The surface this nanobody covers takes in the end of a helix, nearby loops and several β-strands, mixing hydrophobic side chains with charged ones. It belongs to HesB, an Fe-S cluster assembly protein from Paenibacillus. Nothing here has been assayed: every structure and every effect on binding is a computed prediction.

Target: MKLEVTERAVACLQGEWGFEPGEFIRVYARYAGGGAEPYVLGIQKERPRGDGRQESTVAGGMTFFIEEGDMWFVQDKKVTIDATGPDIQFVLE

Starting nanobody: QVQLVESGGGSVQAGGSLRLSCAASGYTDSIGAIAWFRQAPGKGDERVAVIFPRTGSTNYADSVKGRFTISQDNAKNTVYLQMNSLKPEDTALYYCASEDEIVIDPLYDNWGQGTQVTVSS

Computed backbone of the complex, before any changes:
């Protein structure tokens, strides 16, 4: 599993949402219900618990991380956090 | 929980203006984005404008860019949609939605019930 964050995503998170360098951002699997994809990825500002394995990367001075409890959803895929205009997108490949 | 109530809808002739209001109450400090959507008869939902309260940044659908303006009043927990140069195709149910500081898919957490806008030729 590999976690990447594009420059477009950094610009969107900082410029639109107001995220700042030095923040920790958890990437997690969220139940969305009802659809063909019952789970989706999301992010939120949150400090890591530090009680398990994690994958992390730094972009725009912000630390993005996935903890062991969420890795089941992404398995061995590459997770890219990207953006189109004001909208954050997750790409799994 | 956040509750959203729209007002300001009505009937207007083509070329006219209306201003919609979206009043937010409850845990409004956690709101990361507020958007205006519209649903015209026989069409799906369209996000016409979004504002990000923490930065004041805005974004618009191409269909309304230059005619609609989204803004906020910090003191009143209210977001406005100023609609100028209205066209008959702007006829729709307009409603606002909010999303907490969770940056995820287009599923907004809270939705208003809507206010009708009718533009006659």
């Amino acid at each position: 599993m590999k976690l990447e964050v594009t420059e477009r995503a950094v610009a969107c998170l900082q410029g639109e949402w107001g995220f700042e360098p030095g923040e920790f951002i958890r990437v997690y699997a969220r139940y969305a219900g009802g659809g063909a994809e019952p789970y989706v990825l999301g992010i939120q500002k949150e400090r890591p618990r530090g009680d398990g394995r994690q994958e992390s990367t730094v972009a725009g001075g912000m630390t993005f991380f996935i903890e062991e409890g969420d890795m089941w959803f992404v398995q061995d895929k590459k997770v890219t956090i990207d953006a189109t205009g004001p909208d954050i997108q997750f790409v799994l490949e | 929980q956040v509750q959203l109530v729209e007002s300001g809808g009505g009937s207007v002739q083509a070329g006219g203006s209306l201003r919609l209001s979206c009043a937010a109450s409850g845990y409004t400090d956690s709101i990361g984005a507020i958007a205006w959507f519209r649903q015209a008869p026989g069409k799906g939902d369209e996000r016409v404008a979004v504002i990000f309260p923490r930065t004041g940044s805005t974004n618009y659908a191409d269909s309304v860019k230059g005619r609609f303006t989204i803004s906020q009043d910090n003191a009143k927990n209210t977001v406005y949609l100023q609609m100028n140069s209205l066209k008959p195709e702007d006829t729709a149910l307009y409603y606002c939605a909010s999303e907490d500081e969770i940056v995820i898919d287009p599923l907004y957490d809270n939705w208003g019930q809507g206010t009708q806008v009718t533009v006659s030729s």

Numbering runs sequentially along each chain, without an antibody scheme. All mutations are in the binder, and each design builds on the best so far, called the working design.

## Design 1

Versus the starting nanobody, the V103I/I104V variant is probably an equally good binder. In CDR3, I103 settles against target W17, F19, I43 and I88 and forms a backbone hydrogen bond with I43, while V104 meets target R30. These added contacts bring no clear gain, and neither mutation is kept.

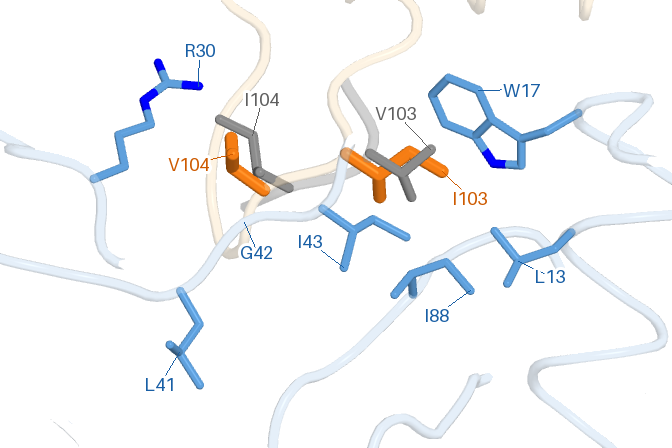
V103I and I104V near target W17, R30, I43 and I88, with old side chains gray, new ones orange and target residues blue. Throughout, dashed lines are the polar contacts of just the one model drawn; the description keeps to bonds found in a majority of the models.

## Design 2

The CDR2 pair V50L and R54K is predicted to strengthen binding. L50 reaches target P86, which the shorter valine missed. K54 hydrogen-bonds to the backbone of target G18, though like arginine it sits near the positive target K45. Either could account for the gain. This becomes the working design, in which binder I104 is now modelled against target W17, F19 and I43.

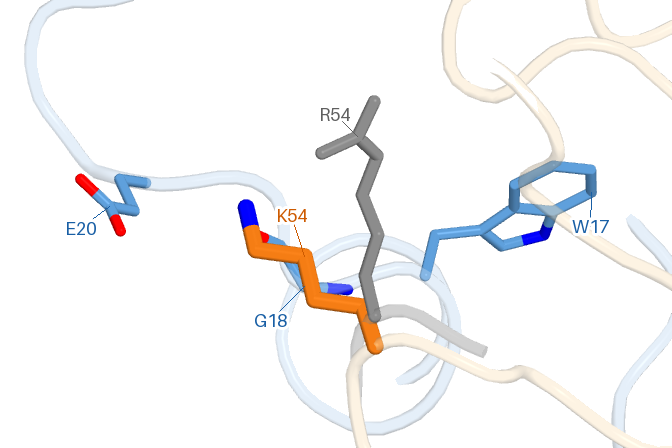
R54K beside target W17, G18 and E20.

## Design 3

Predicted affinity following I104Y and D105Y is about unchanged. Y104 leaves the hydrophobic patch and its backbone bond with target I43 for target R30 and V40–G42. Y105 gives up aspartate's hydrogen bond to target Y28 and salt bridge to R30. The new packing may offset these losses, but the pair is not retained.

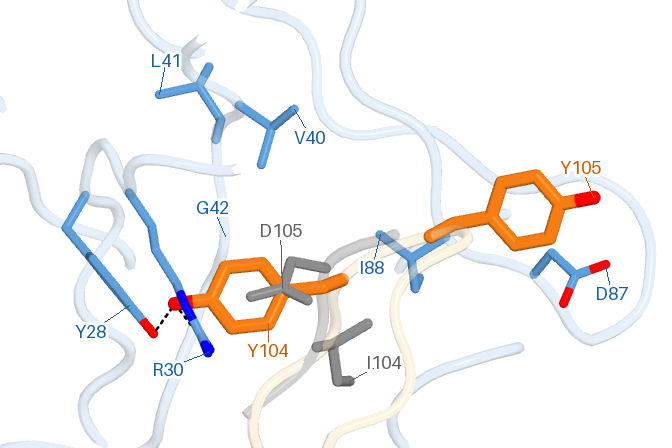
I104Y and D105Y near target Y28, R30 and V40–G42.

## Design 4

Introducing T55R and I104V sharply decreases predicted affinity. In CDR2, arginine trades threonine's hydrogen bond to the backbone of target E16 for one to Q14, and neighbouring binder K54 loses target G18. V104 shifts from the hydrophobic patch to target R30 and V40. With both loops disturbed, the cause is ambiguous; the working design stands.

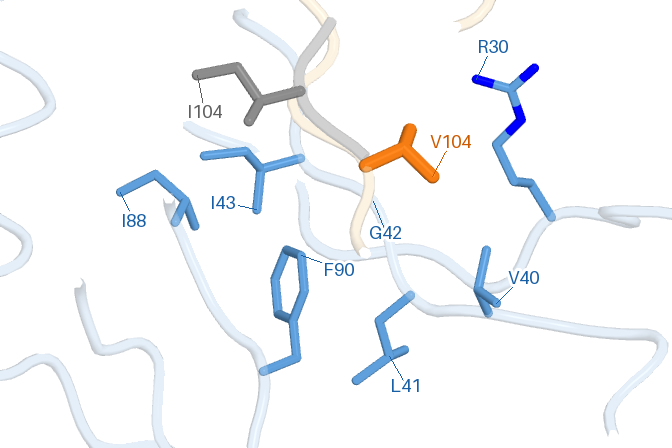
I104V near target R30, V40 and I43.

## Design 5

Versus the working design, the G32M/L50V/T55L variant is probably a much weaker binder. M32 in CDR1 adds packing against target W17 and F19, but V50 no longer reaches target P86, and L55 has no hydroxyl to bond with the backbone of target E16. The losses seem to outweigh the gains, and all three are dropped.

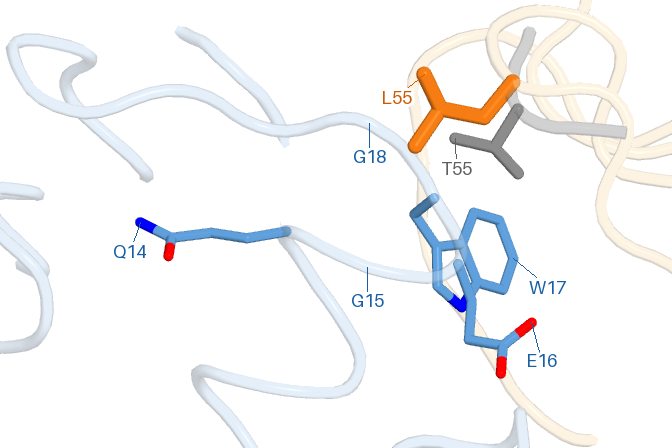
T55L beside target Q14–G18.

## Design 6

The CDR3 pair I102D and D105E is predicted to strengthen binding. D102 keeps the backbone hydrogen bond with target K45 and adds a salt bridge to it. E105 preserves the bonds to target Y28 and R30, while its longer chain rests against Y28 and V40. Binder P106 also gains target F90. Better charge pairing and packing plausibly contribute, and both mutations are carried forward.

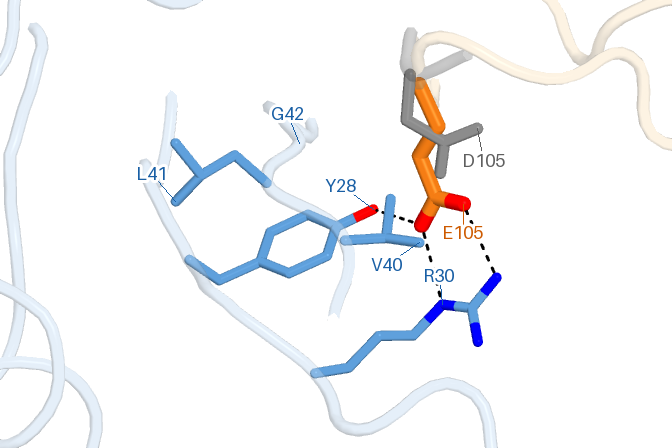
D105E near target Y28, R30 and V40.

## Design 7

Predicted affinity following F52Y, S57M and I104T is far lower. The model cannot place this binder reliably, so its contacts are unknown. The mutations put a hydroxyl on the ring facing target W17 and P86, remove serine's hydrogen bond to target E16, and make a hydrophobic anchor polar. Any could be responsible, and none is kept.

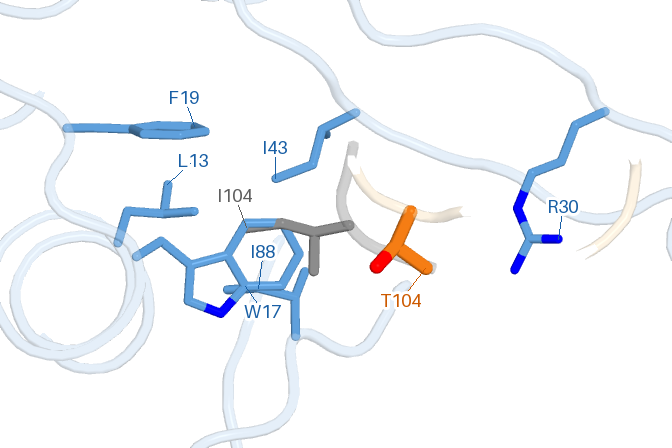
I104T near target W17, F19, I43 and I88.

## Design 8

Introducing L50I and I104V decreases predicted affinity. I50 still touches target P86, and V104 keeps all of isoleucine's partners, although binder P106 loses target F90. The contacts explain little; altered branching at 50 or a smaller side chain at 104 may loosen the fit. Both are discarded.

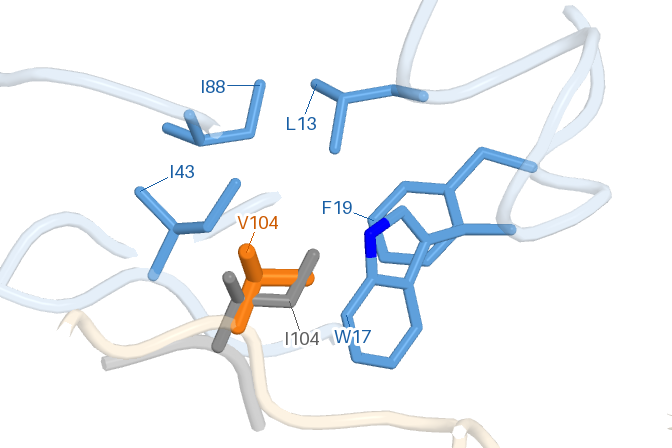
I104V among target L13, W17, F19, I43 and I88.

## Design 9

Versus the working design, the P53T/E101P variant is probably an equally good binder. Position 53 in CDR2 stays clear of the target, and position 101 in CDR3 only grazes target W17, F19 and K45 with either residue. Both appear peripheral, and the working design is unchanged.

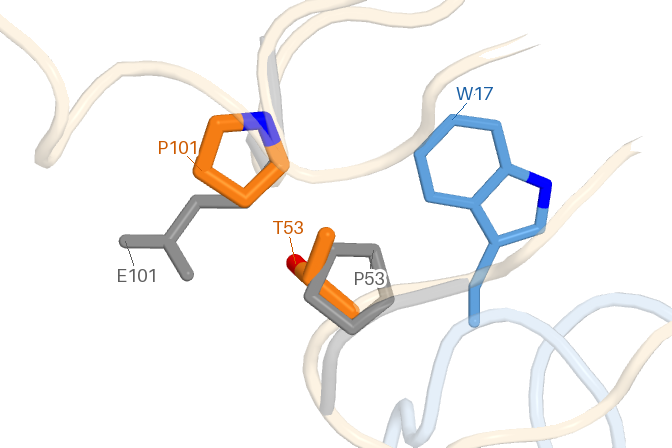
E101P and P53T, shown with target W17.

## Design 10

T55I in CDR2, with D102Y in CDR3, is predicted to weaken binding greatly. Isoleucine branches like threonine but lacks its hydroxyl: the bond to target E16 disappears, as does binder K54's hold on target G18. Y102 still lies against target K45 but cannot pair with its charge. Both losses probably count, and neither mutation stays.

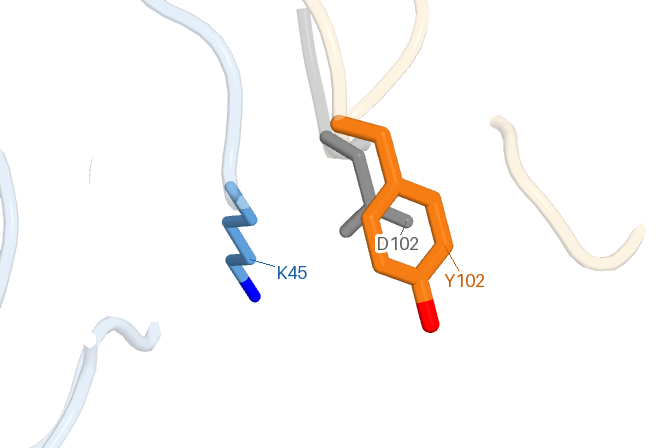
D102Y beside target K45.

## Design 11

Predicted affinity following G32M and E105F is far lower. M32 again meets target W17 and F19, while F105 forfeits the bonds to target Y28 and R30. Binder K54 and D102 also lose hydrogen bonds. Since tyrosine at 105 was tolerated in design 3, the lost acid may not be the whole explanation. The pair is set aside.

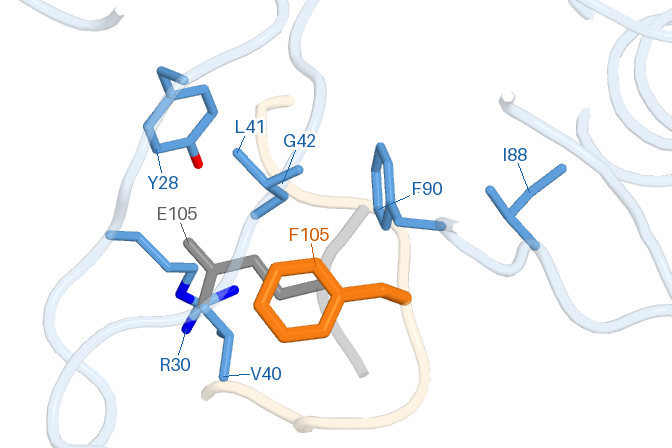
E105F near target Y28, R30, G42 and I88.

## Design 12

Introducing A33G and F52V sharply decreases predicted affinity. Without alanine's methyl group, position 33 in CDR1 scarcely reaches target W17. V52 retains W17 but cannot span to target E16 and P86 as the phenyl ring did. Shrinking both probably leaves the tryptophan poorly enclosed, and both are rejected.

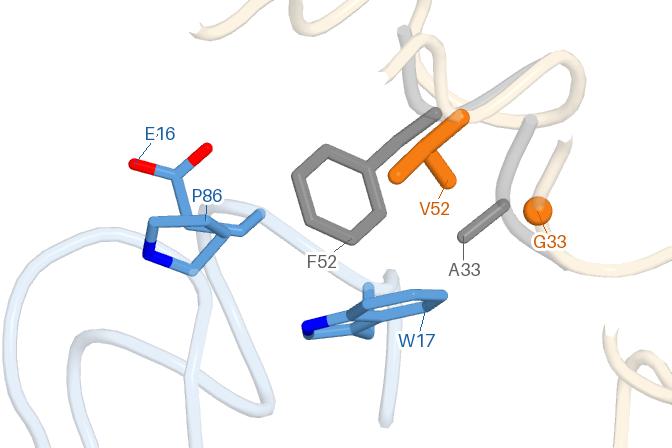
F52V and A33G near target E16, W17 and P86.

## Design 13

Versus the working design, the E101P/V103I/L107E variant is probably the stronger binder. The contacts do not show why: P101 remains marginal, I103 rests on target Q44 as valine did, and E107 has no stable partner. Proline might stiffen CDR3, although it brought no gain alongside P53T. All three enter the working design.

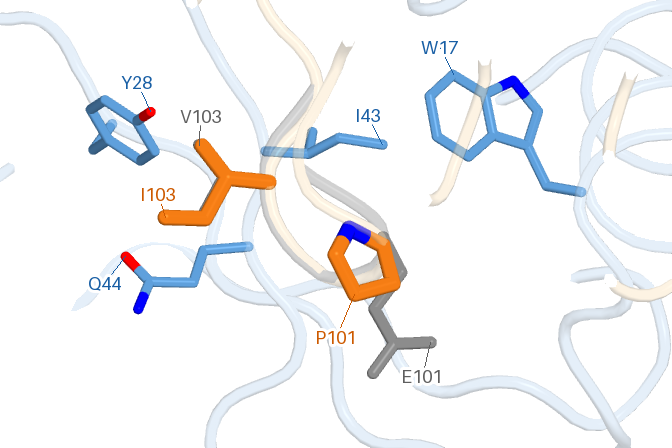
V103I and E101P near target W17, I43 and Q44.

## Design 14

L50T and K54I in CDR2, with P106F in CDR3, are predicted to weaken binding greatly. T50 loses target P86. I54 surrenders lysine's hydrogen bond to target G18 and the salt bridge it now makes with E20. F106 reaches target W17, I43 and I88, perhaps crowding binder I104, which loses I88. None is adopted.

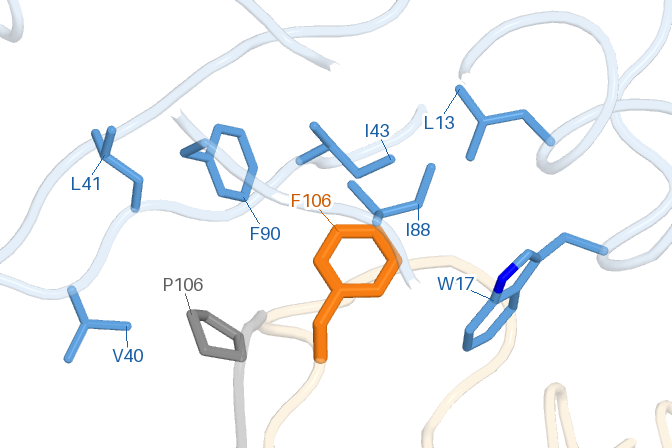
P106F among target W17, I43, I88 and F90.

## Design 15

Predicted affinity following F52R and E105N is far lower. R52 brings a charge beside target W17 and loses target P86. The shorter, neutral N105 abandons target Y28 and V40 and only brushes R30. Binder E107 takes over the salt bridge to R30, apparently without making up the difference, so the working design stands.

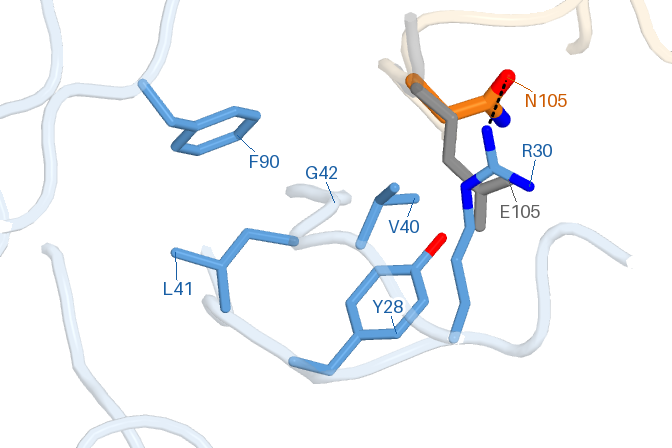
E105N near target Y28, R30 and V40.

## Design 16

Introducing T55I, N59D and E99R sharply decreases predicted affinity. No dependable complex emerges, so only the former contacts offer clues. The mutations remove the hydroxyl bonded to target E16, add a charge beside target P86, and reverse one beside target W17. Their effects cannot be separated, and none is kept.

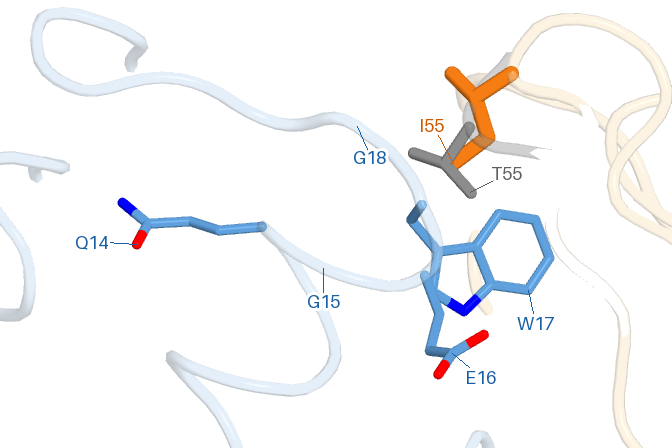
T55I beside target Q14–G18.

## What this surface asks of a binder

The best overall is design 13, carrying V50L, R54K, E101P, I102D, V103I, D105E and L107E. Its interface is confidently modelled, and it is predicted to bind far better than the starting nanobody.

Final nanobody: QVQLVESGGGSVQAGGSLRLSCAASGYTDSIGAIAWFRQAPGKGDERVALIFPKTGSTNYADSVKGRFTISQDNAKNTVYLQMNSLKPEDTALYYCASEDPDIIEPEYDNWGQGTQVTVSS

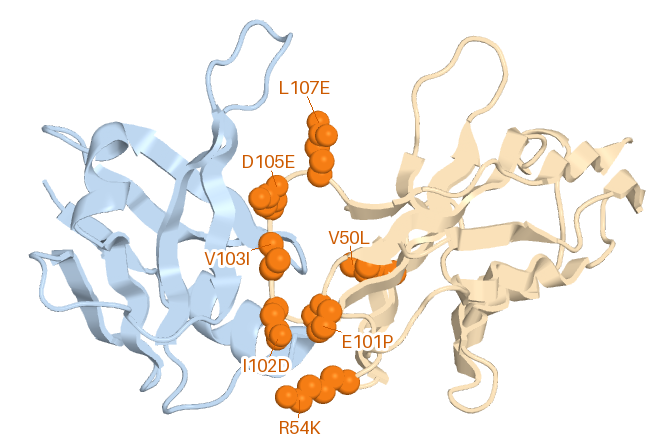
The final complex, with the target pale blue, the binder pale orange and the side chains that differ from the start as orange spheres.

The predictions favor a close hydrophobic fit around target W17 and P86, supplied by binder A33, L50 and F52. They also favor isoleucine at binder 104, bridging target W17, F19, I43 and I88, with binder P106 against target V40 and F90.

Around this core, they favor matched polar partners. Binder T55 and S57 offer small hydroxyl side chains to target E16, and binder K54 engages target G18 and E20. Acids at binder 102 and 105 meet target K45 and R30, while framework R47 pairs with target D87.

The changes to avoid are replacing T55, altering F52, shortening L50 and adding bulk at binder 32 or 106. Every design containing one is predicted to bind far more weakly, even where new packing appears. Because mutations always came in groups, these preferences remain inferences, best supported where the pattern recurs, as at binder positions 52 and 55.